# Exploring a nanobody interface with a bacterial DUF4258 protein

The target is a bacterial DUF4258 domain-containing protein: MVRYIYLTNYIAKIIKKLYIDLVSPIDFKSTKLNRDEAKKLISKIMTFFPGNIYFSRHSIQELRNDSLSTIDALNLLKSHDSKIHDEGELINGSFRYRLETSNILLVVAFREDGKGLTVITAWDKRKRTGEKT

The starting nanobody, numbered sequentially along its chain, is: QVQLVESGGGLVQPGGSLRLSCAASRSISDFDSMGWYRQAPGKERESVASHITDDLTIYADSVKGRFTISRDNAKNTVYLQMNSLKPEDTAVYYCTTYEADSDSLSWGQGTQVTVSS

Co-folded model of the target and the binder:
């Protein structure tokens, strides 16, 4: 009985892993990540796929309003000192993550394949005292 | 929707040059980002050159100084000038565009570049 149960469980784990590997990859746009997972994914993207960064028109406008550039956003994405506030928040079918330093905040969403991200909004925290959260 | 058609691929000797073209079915001034990716056999698709914004262009480290992305809005065409080609540059090259309003990427069919003696 006990040996049969262990063998069945072992075989089930192997079959489940093979099935998951064959059926579908994770959709990172719609999968909730915790802070550590989101930070690691940003680091992977910036290391292996740094050209897969996209900007909403809103984020460009917000950066420009604060006299910031997309280069400032890129530098924040690459920063080891940046922090993720919380686990992902679902908005309009995609999870959003707040990444910040002391001065600048980005809101990002991952591409489905986990090999890119979109900057949804951005601002200089020192210039936006009344808008925030 | 946009259709992207790549051309200019082919067989070239090491040290040679090619210019890839990507014709778009819509005005390329409508897109927020444009880029070139490549995929070699058995490897993941990688970004080669990305015109992410007017102020931000990123090249893969392996192609810096050899490849140049450019565009001609009047011809609705994105280019990749590839100089000093190496065997390691052998891949299928894809044109991409990003449209911010729909948060969507579009891809071309790809053009083969082969660098061999």
């Amino acid at each position: 009985m006990v040996r049969y149960i262990y063998l069945t469980n072992y075989i089930a784990k192997i079959i489940k892993k093979l099935y998951i590997d064959l059926v579908s990859p994770i959709d990172f746009k719609s999968t909730k990540l915790n802070r550590d997972e989101a930070k690691k994914l940003i680091s992977k993207i910036m290391t292996f796929f740094p050209g897969n960064i996209y900007f909403s028109r809103h984020s460009i406008q917000e950066l420009r309003n604060d006299s910031l550039s997309t280069i400032d956003a890129l530098n924040l994405l690459k920063s080891h000192d940046s922090k993720i506030h919380d686990e992902g928040e679902l908005i309009n079918g995609s999870f959003r993550y707040r990444l910040e330093t002391s001065n600048i905040l980005l809101v990002v969403a991952f591409r489905e394949d986990g090999k890119g991200l979109t900057v949804i909004t951005a601002w200089d925290k020192r210039k936006r005292t009344g808008e925030k959260t | 929707q946009v259709q992207l058609v790549e051309s200019g691929g082919g067989l070239v000797q090491p040290g040679g040059s090619l210019r890839l073209s990507c014709a778009a079915s819509r005005s390329i001034s409508d897109f927020d980002s444009m880029g070139w990716y490549r995929q070699a056999p058995g490897k993941e698709r990688e970004s080669v050159a990305s015109h992410i914004t007017d102020d931000l262009t990123i090249y893969a480290d392996s192609v810096k100084g050899r490849f140049t992305i450019s565009r001609d809005n009047a011809k609705n065409t994105v280019y990749l000038q590839m100089n000093s080609l190496k065997p390691e540059d052998t891949a299928v090259y894809y044109c991409t565009t990003y449209e911010a309003d729909s948060d969507s990427l579009s891809w071309g069919q790809g053009t083969q570049v082969t660098v061999s003696s």

All structures and binding outcomes here come from computation, and none has been measured.

## 1. What happens when Ile58 becomes serine?

Ile58Ser, in the binder's CDR2, decreases predicted affinity. Isoleucine rests against the target's Pro50, Gly51 and Leu74, while serine only grazes the first two. Binder Ser50 and Ile52 also lose hold of Gly51, suggesting that a larger hydrophobic side chain helps seat this whole region.

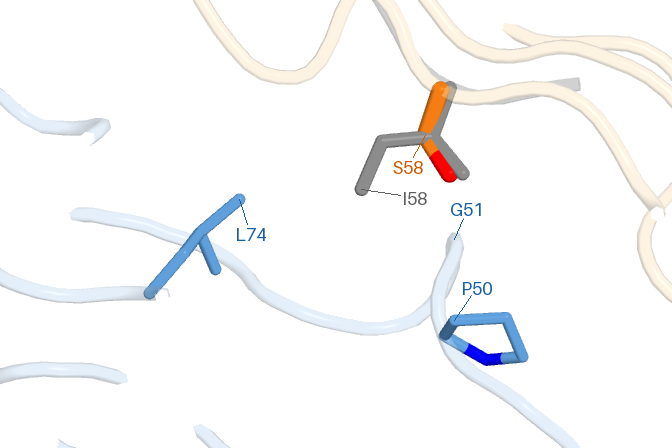
Ile58Ser beside target Pro50, Gly51 and Leu74, with the old side chain gray, the new one orange and target residues blue. Each close-up shows one of several predicted models, with close polar atoms joined by dashes; some don't hold up in repeat predictions, and the text doesn't count them.

## 2. How does asparagine compare with Asp103?

Asp103Asn, in CDR3, is computed to be strongly unfavorable. Aspartate forms salt bridges with target Lys29 and Arg111 and a hydrogen bond with Thr118. Asparagine still touches Lys29, but hydrogen-bonds to target Ser94 and the Phe110 backbone as the binder shifts. Since the two side chains have similar shapes, lost charge is the likely cause.

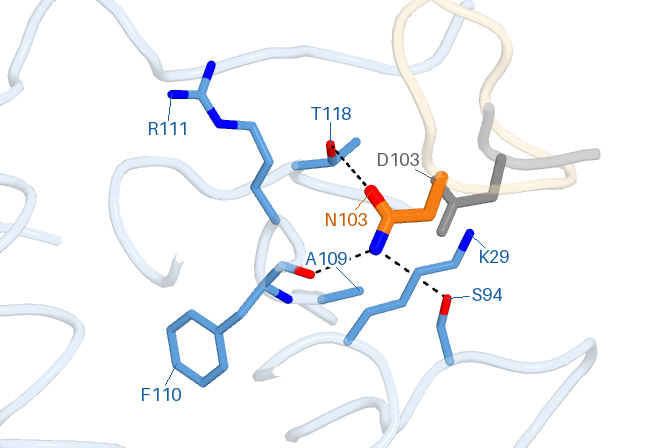
Asp103Asn near target Lys29, Ser94, Phe110, Arg111 and Thr118, with the old binder overlaid on the new pose.

## 3. What does an aromatic ring do at position 55?

Asp55Phe comes out far behind in the prediction. This CDR2 aspartate only brushes target Thr70 and Ile71, and the variant cannot be placed reliably on the target. Such light contacts do not explain so large a setback.

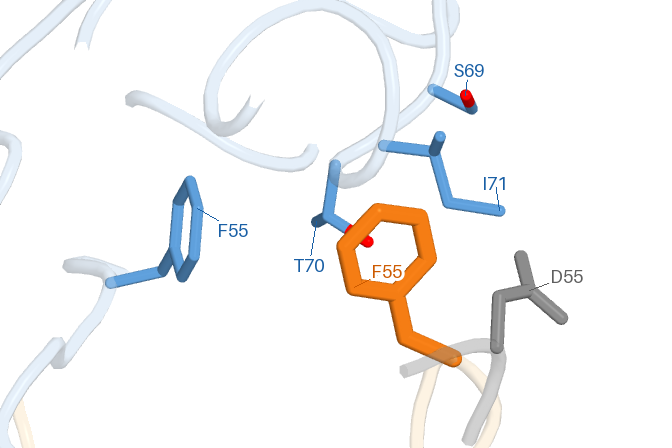
Asp55Phe overlaid on the earlier pose, near target Phe55, Ser69, Thr70 and Ile71.

## 4. How much does the charge on Asp101 matter?

Asp101Gln leaves predicted affinity about the same, and the starting design stays. The CDR3 aspartate's salt bridge with target Arg57 gives way to a glancing contact. Binder Asp32 still pairs with that arginine, which may make a second acid dispensable.

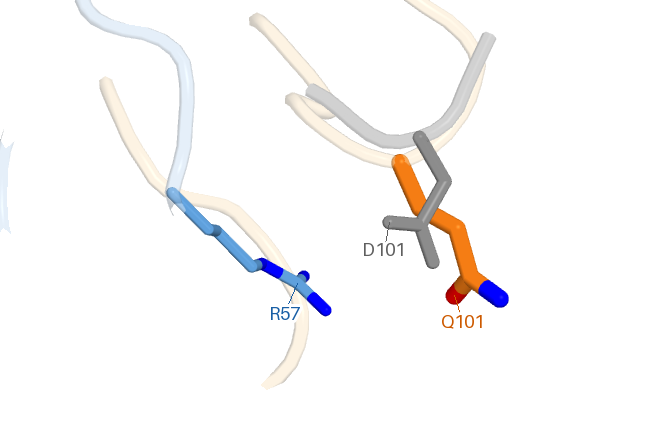
Asp101Gln next to target Arg57.

## 5. Can a polar residue stand in for Leu105?

Leu105Gln is predicted to diminish binding sharply. The CDR3 leucine lies against the target's Tyr54, and with glutamine the binding arrangement becomes uncertain. A polar amide is plausibly a poorer partner for that aromatic ring.

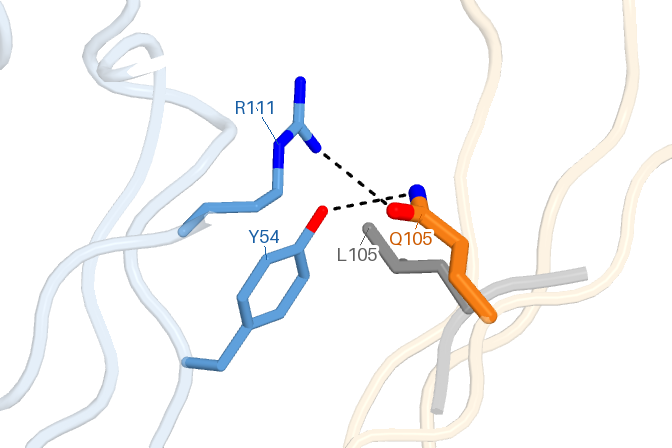
Leu105Gln near target Tyr54 and Arg111.

## 6. What about tyrosine in the same place?

Predicted affinity also drops steeply with Leu105Tyr, again without a dependable model of the complex. Tyrosine offers plenty of nonpolar surface, but it is larger and more rigid. Together, the two trials suggest that the site beside target Tyr54 favors leucine's shape as well as its hydrophobicity.

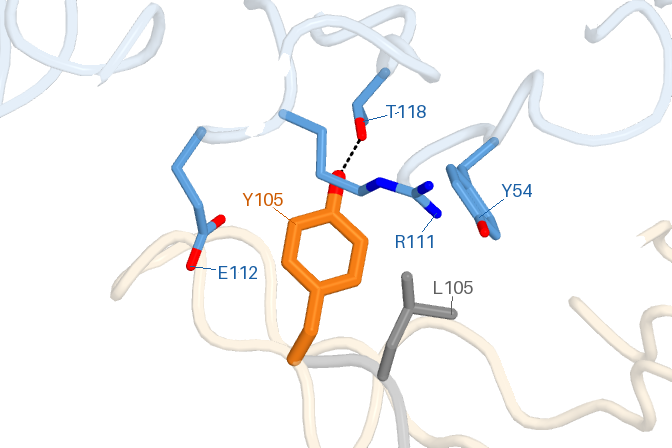
Leu105Tyr near target Tyr54, Arg111, Glu112 and Thr118.

## 7. Is there room for methionine at position 100?

Ala100Met is computed to be highly unfavorable. The CDR3 alanine sits against target Ser56, whereas the variant has no clearly defined placement. The likeliest reading is that this spot has space for a methyl group but not a long side chain.

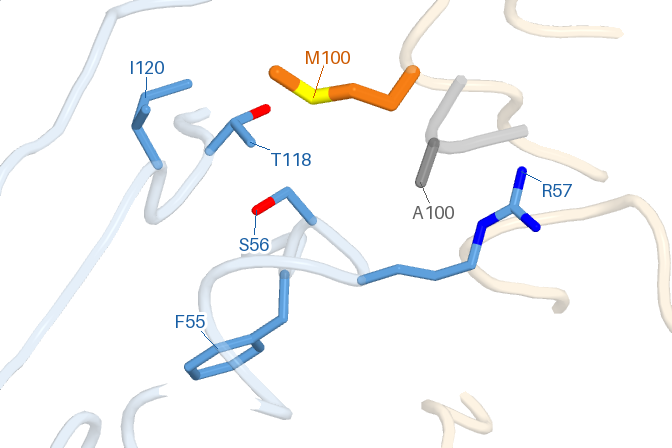
Ala100Met near target Phe55, Ser56, Arg57, Thr118 and Ile120.

## 8. How does glutamine fare at position 103?

Asp103Gln falls far behind in the prediction. Like asparagine, glutamine touches target Lys29 and hydrogen-bonds to Ser94, while the salt bridges to Lys29 and Arg111 vanish and the binder shifts. Extra reach apparently cannot substitute for a negative charge.

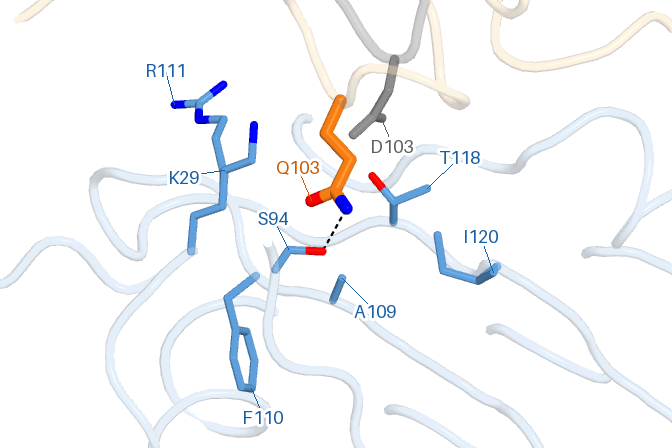
Asp103Gln among target Lys29, Ser94, Phe110, Arg111 and Thr118.

## 9. What follows when Ser50 becomes asparagine?

Ser50Asn is predicted to boost binding and becomes the best design so far. Serine, in CDR2, hydrogen-bonds to the backbone of target Gly51, while asparagine reaches the backbones of both Gly51 and Ile53. An amide can donate and accept hydrogen bonds, which probably suits this exposed backbone. Elsewhere, binder Tyr98 gains a hydrogen bond to target Thr118, though binder Ile52 and Thr53 lose some packing.

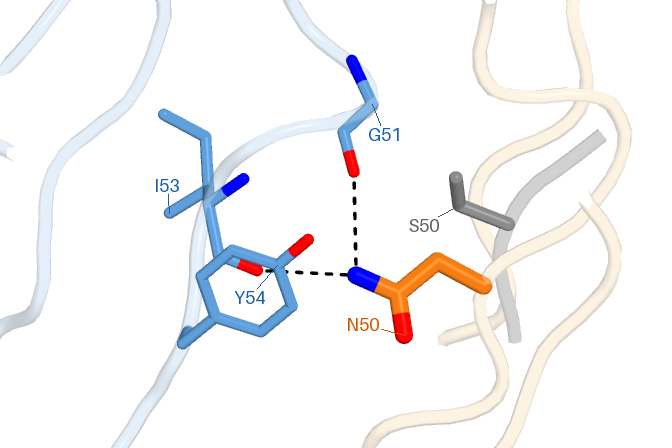
Ser50Asn beside target Gly51, Ile53 and Tyr54.

## 10. What does glutamate do in place of Phe31?

With Phe31Glu, predicted affinity increases, and the best design so far now carries both this change and Ser50Asn. The CDR1 phenylalanine hardly meets target Arg57. Glutamate forms salt bridges with Arg57 and Arg64 and lies against Ile60, all on one target helix. Matching that positive charge appears to outweigh the hydrogen bonds lost by binder Asp30 and Tyr98.

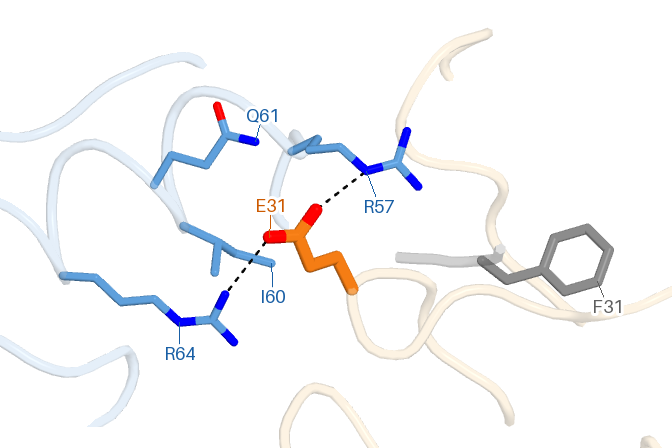
Phe31Glu near target Arg57, Ile60, Gln61 and Arg64, with the old binder overlaid on the new pose.

## 11. What if Asp103 is trimmed to alanine?

Asp103Ala comes out behind the best design so far in the prediction. The salt bridges to target Lys29 and Arg111 disappear, and alanine makes no lasting contact of its own. Binder Asp30 picks up a salt bridge with target Arg64, but this does not seem to compensate.

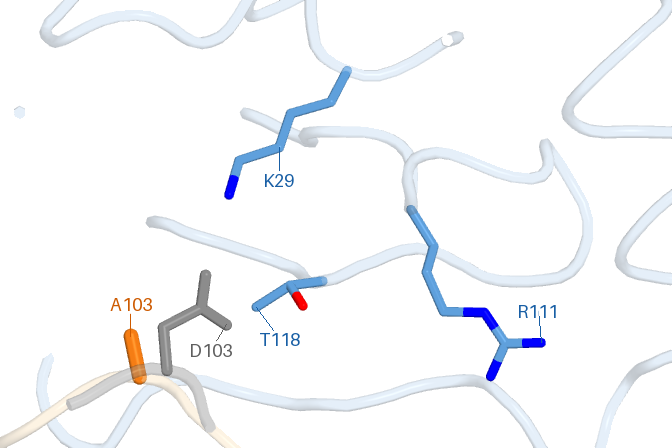
Asp103Ala near target Lys29, Arg111 and Thr118.

## 12. And if position 103 holds isoleucine?

Asp103Ile greatly decreases predicted affinity. Isoleucine leans against target Lys29 but cannot form either salt bridge, and binder Ala100 loses contact with target Ser56 and Arg57. Every neutral replacement tried here trails aspartate. Alanine may suffer least because it removes the charge without adding bulk.

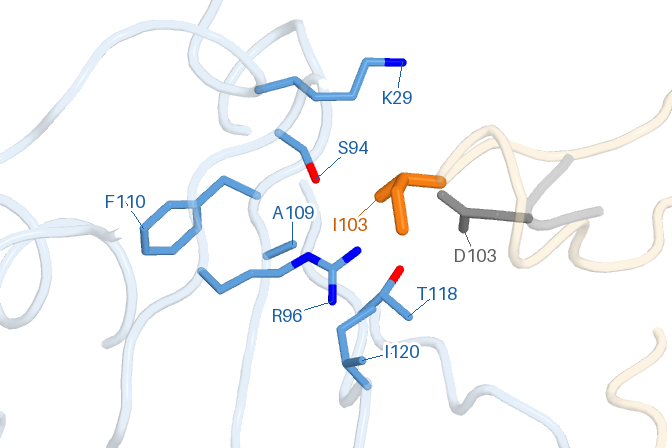
Asp103Ile near target Lys29, Ser94, Arg96, Phe110 and Thr118.

## 13. Can isoleucine take over from Tyr98?

Tyr98Ile is computed to be very unfavorable. The CDR3 tyrosine presses against target Tyr54, and without it no trustworthy binding arrangement emerges. A short, branched side chain probably cannot reproduce the ring's broad contact.

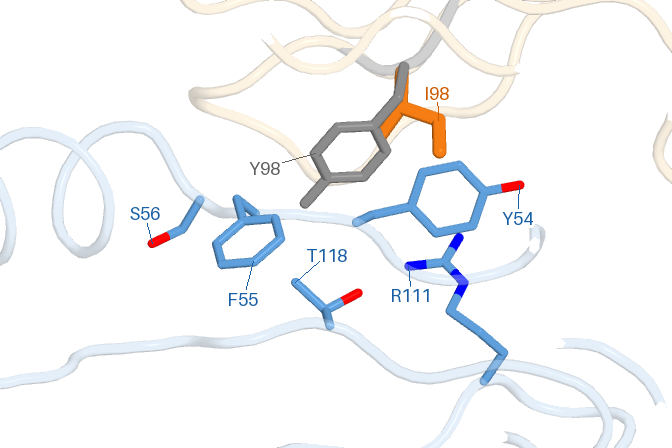
Tyr98Ile overlaid on the earlier pose, near target Tyr54, Phe55, Ser56, Arg111 and Thr118.

## 14. Does the length of the acid at position 55 matter?

Asp55Glu makes little difference to predicted binding and is not kept. Aspartate now rests against target Ile71, while glutamate only skims Ser69, Thr70 and Ile71. Given the earlier phenylalanine result, this position may depend more on staying polar or acidic than on any particular contact.

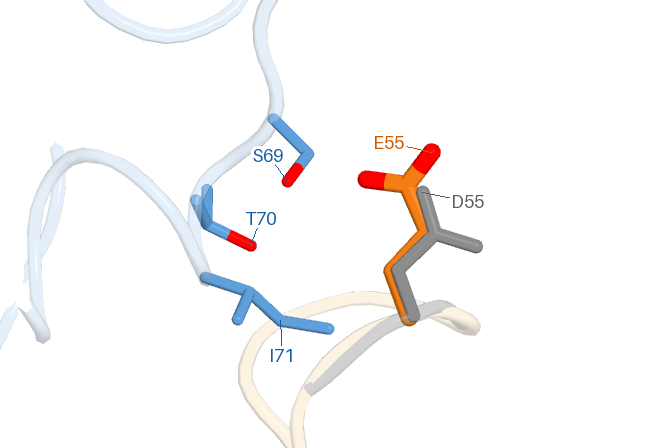
Asp55Glu beside target Ser69, Thr70 and Ile71.

## 15. What happens when Ser33 becomes isoleucine?

Ser33Ile, in CDR1, is predicted to diminish binding severely. Serine has no persistent contact with the target, yet the variant's placement becomes unreliable. Lost contacts cannot account for this, though the added bulk might crowd the interface or disturb the loop.

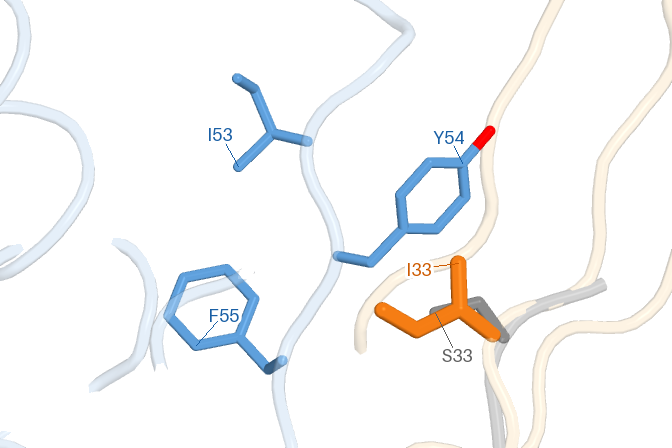
Ser33Ile overlaid on the earlier pose, near target Ile53, Tyr54 and Phe55.

## 16. What does an acid do at position 29?

Ser29Asp comes out roughly level in the prediction, so serine stays. The CDR1 residue trades a hydrogen bond with target Arg57 for a salt bridge. Binder Glu31, Asp32 and Asp101 already pair with that arginine, so another negative charge probably adds little.

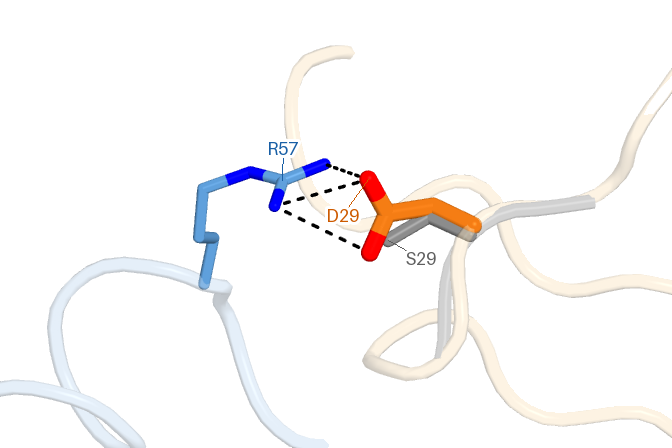
Ser29Asp next to target Arg57.

## 17. How about a hydrophobic residue there?

Predicted affinity is largely unchanged with Ser29Ile, which is not carried forward either. Isoleucine makes only slight contact with target Arg57, and binder Glu31 loses its salt bridge to that residue. With polar, acidic and hydrophobic side chains faring alike, position 29 appears to contribute little.

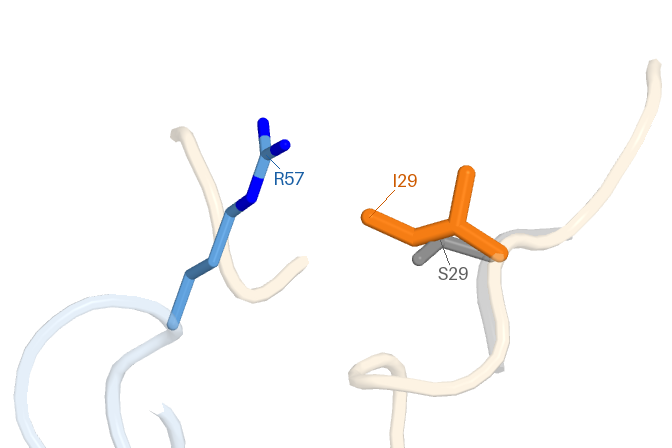
Ser29Ile next to target Arg57.

## What does this target want from a binder?

The best design overall combines Ser50Asn and Phe31Glu. It comes out ahead of the start in the prediction, with a confidently modelled interface.

Its sequence is: QVQLVESGGGLVQPGGSLRLSCAASRSISDEDSMGWYRQAPGKERESVANHITDDLTIYADSVKGRFTISRDNAKNTVYLQMNSLKPEDTAVYYCTTYEADSDSLSWGQGTQVTVSS

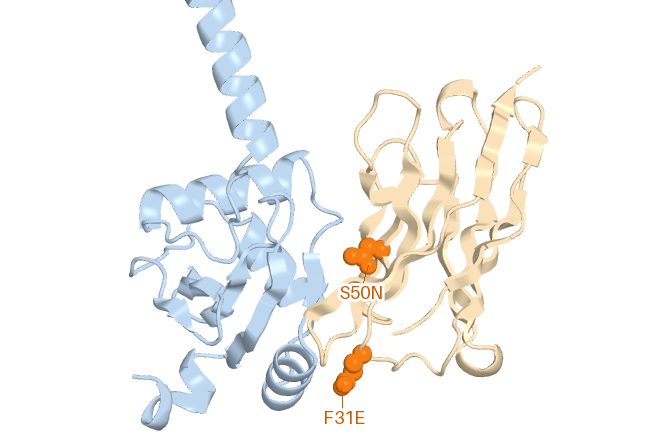
The final complex, with the target pale blue, the binder pale orange and side chains that differ from the start as orange spheres.

The predictions favor well-placed acids facing the target's positive patches: binder Asp103 against Lys29 and Arg111, and binder Glu31 against Arg57 and Arg64. Neutralizing position 103 is consistently unfavorable. Arg57 already has several partners, so adding an acid at binder position 29 or removing one at 101 matters little.

Around target Tyr54, the predictions favor specific shapes: the binder's aromatic Tyr98 and aliphatic Leu105, with a small Ala100 against nearby target Ser56. In CDR2, they favor an amide at position 50 to bond with the backbone of target Gly51 and Ile53, and hydrophobic Ile58 to cover target Pro50, Gly51 and Leu74.

The changes to avoid also include bulky hydrophobic side chains at binder positions 33, 55 and 100. The original residues there make little or only modest contact, yet each such replacement carries a large predicted penalty.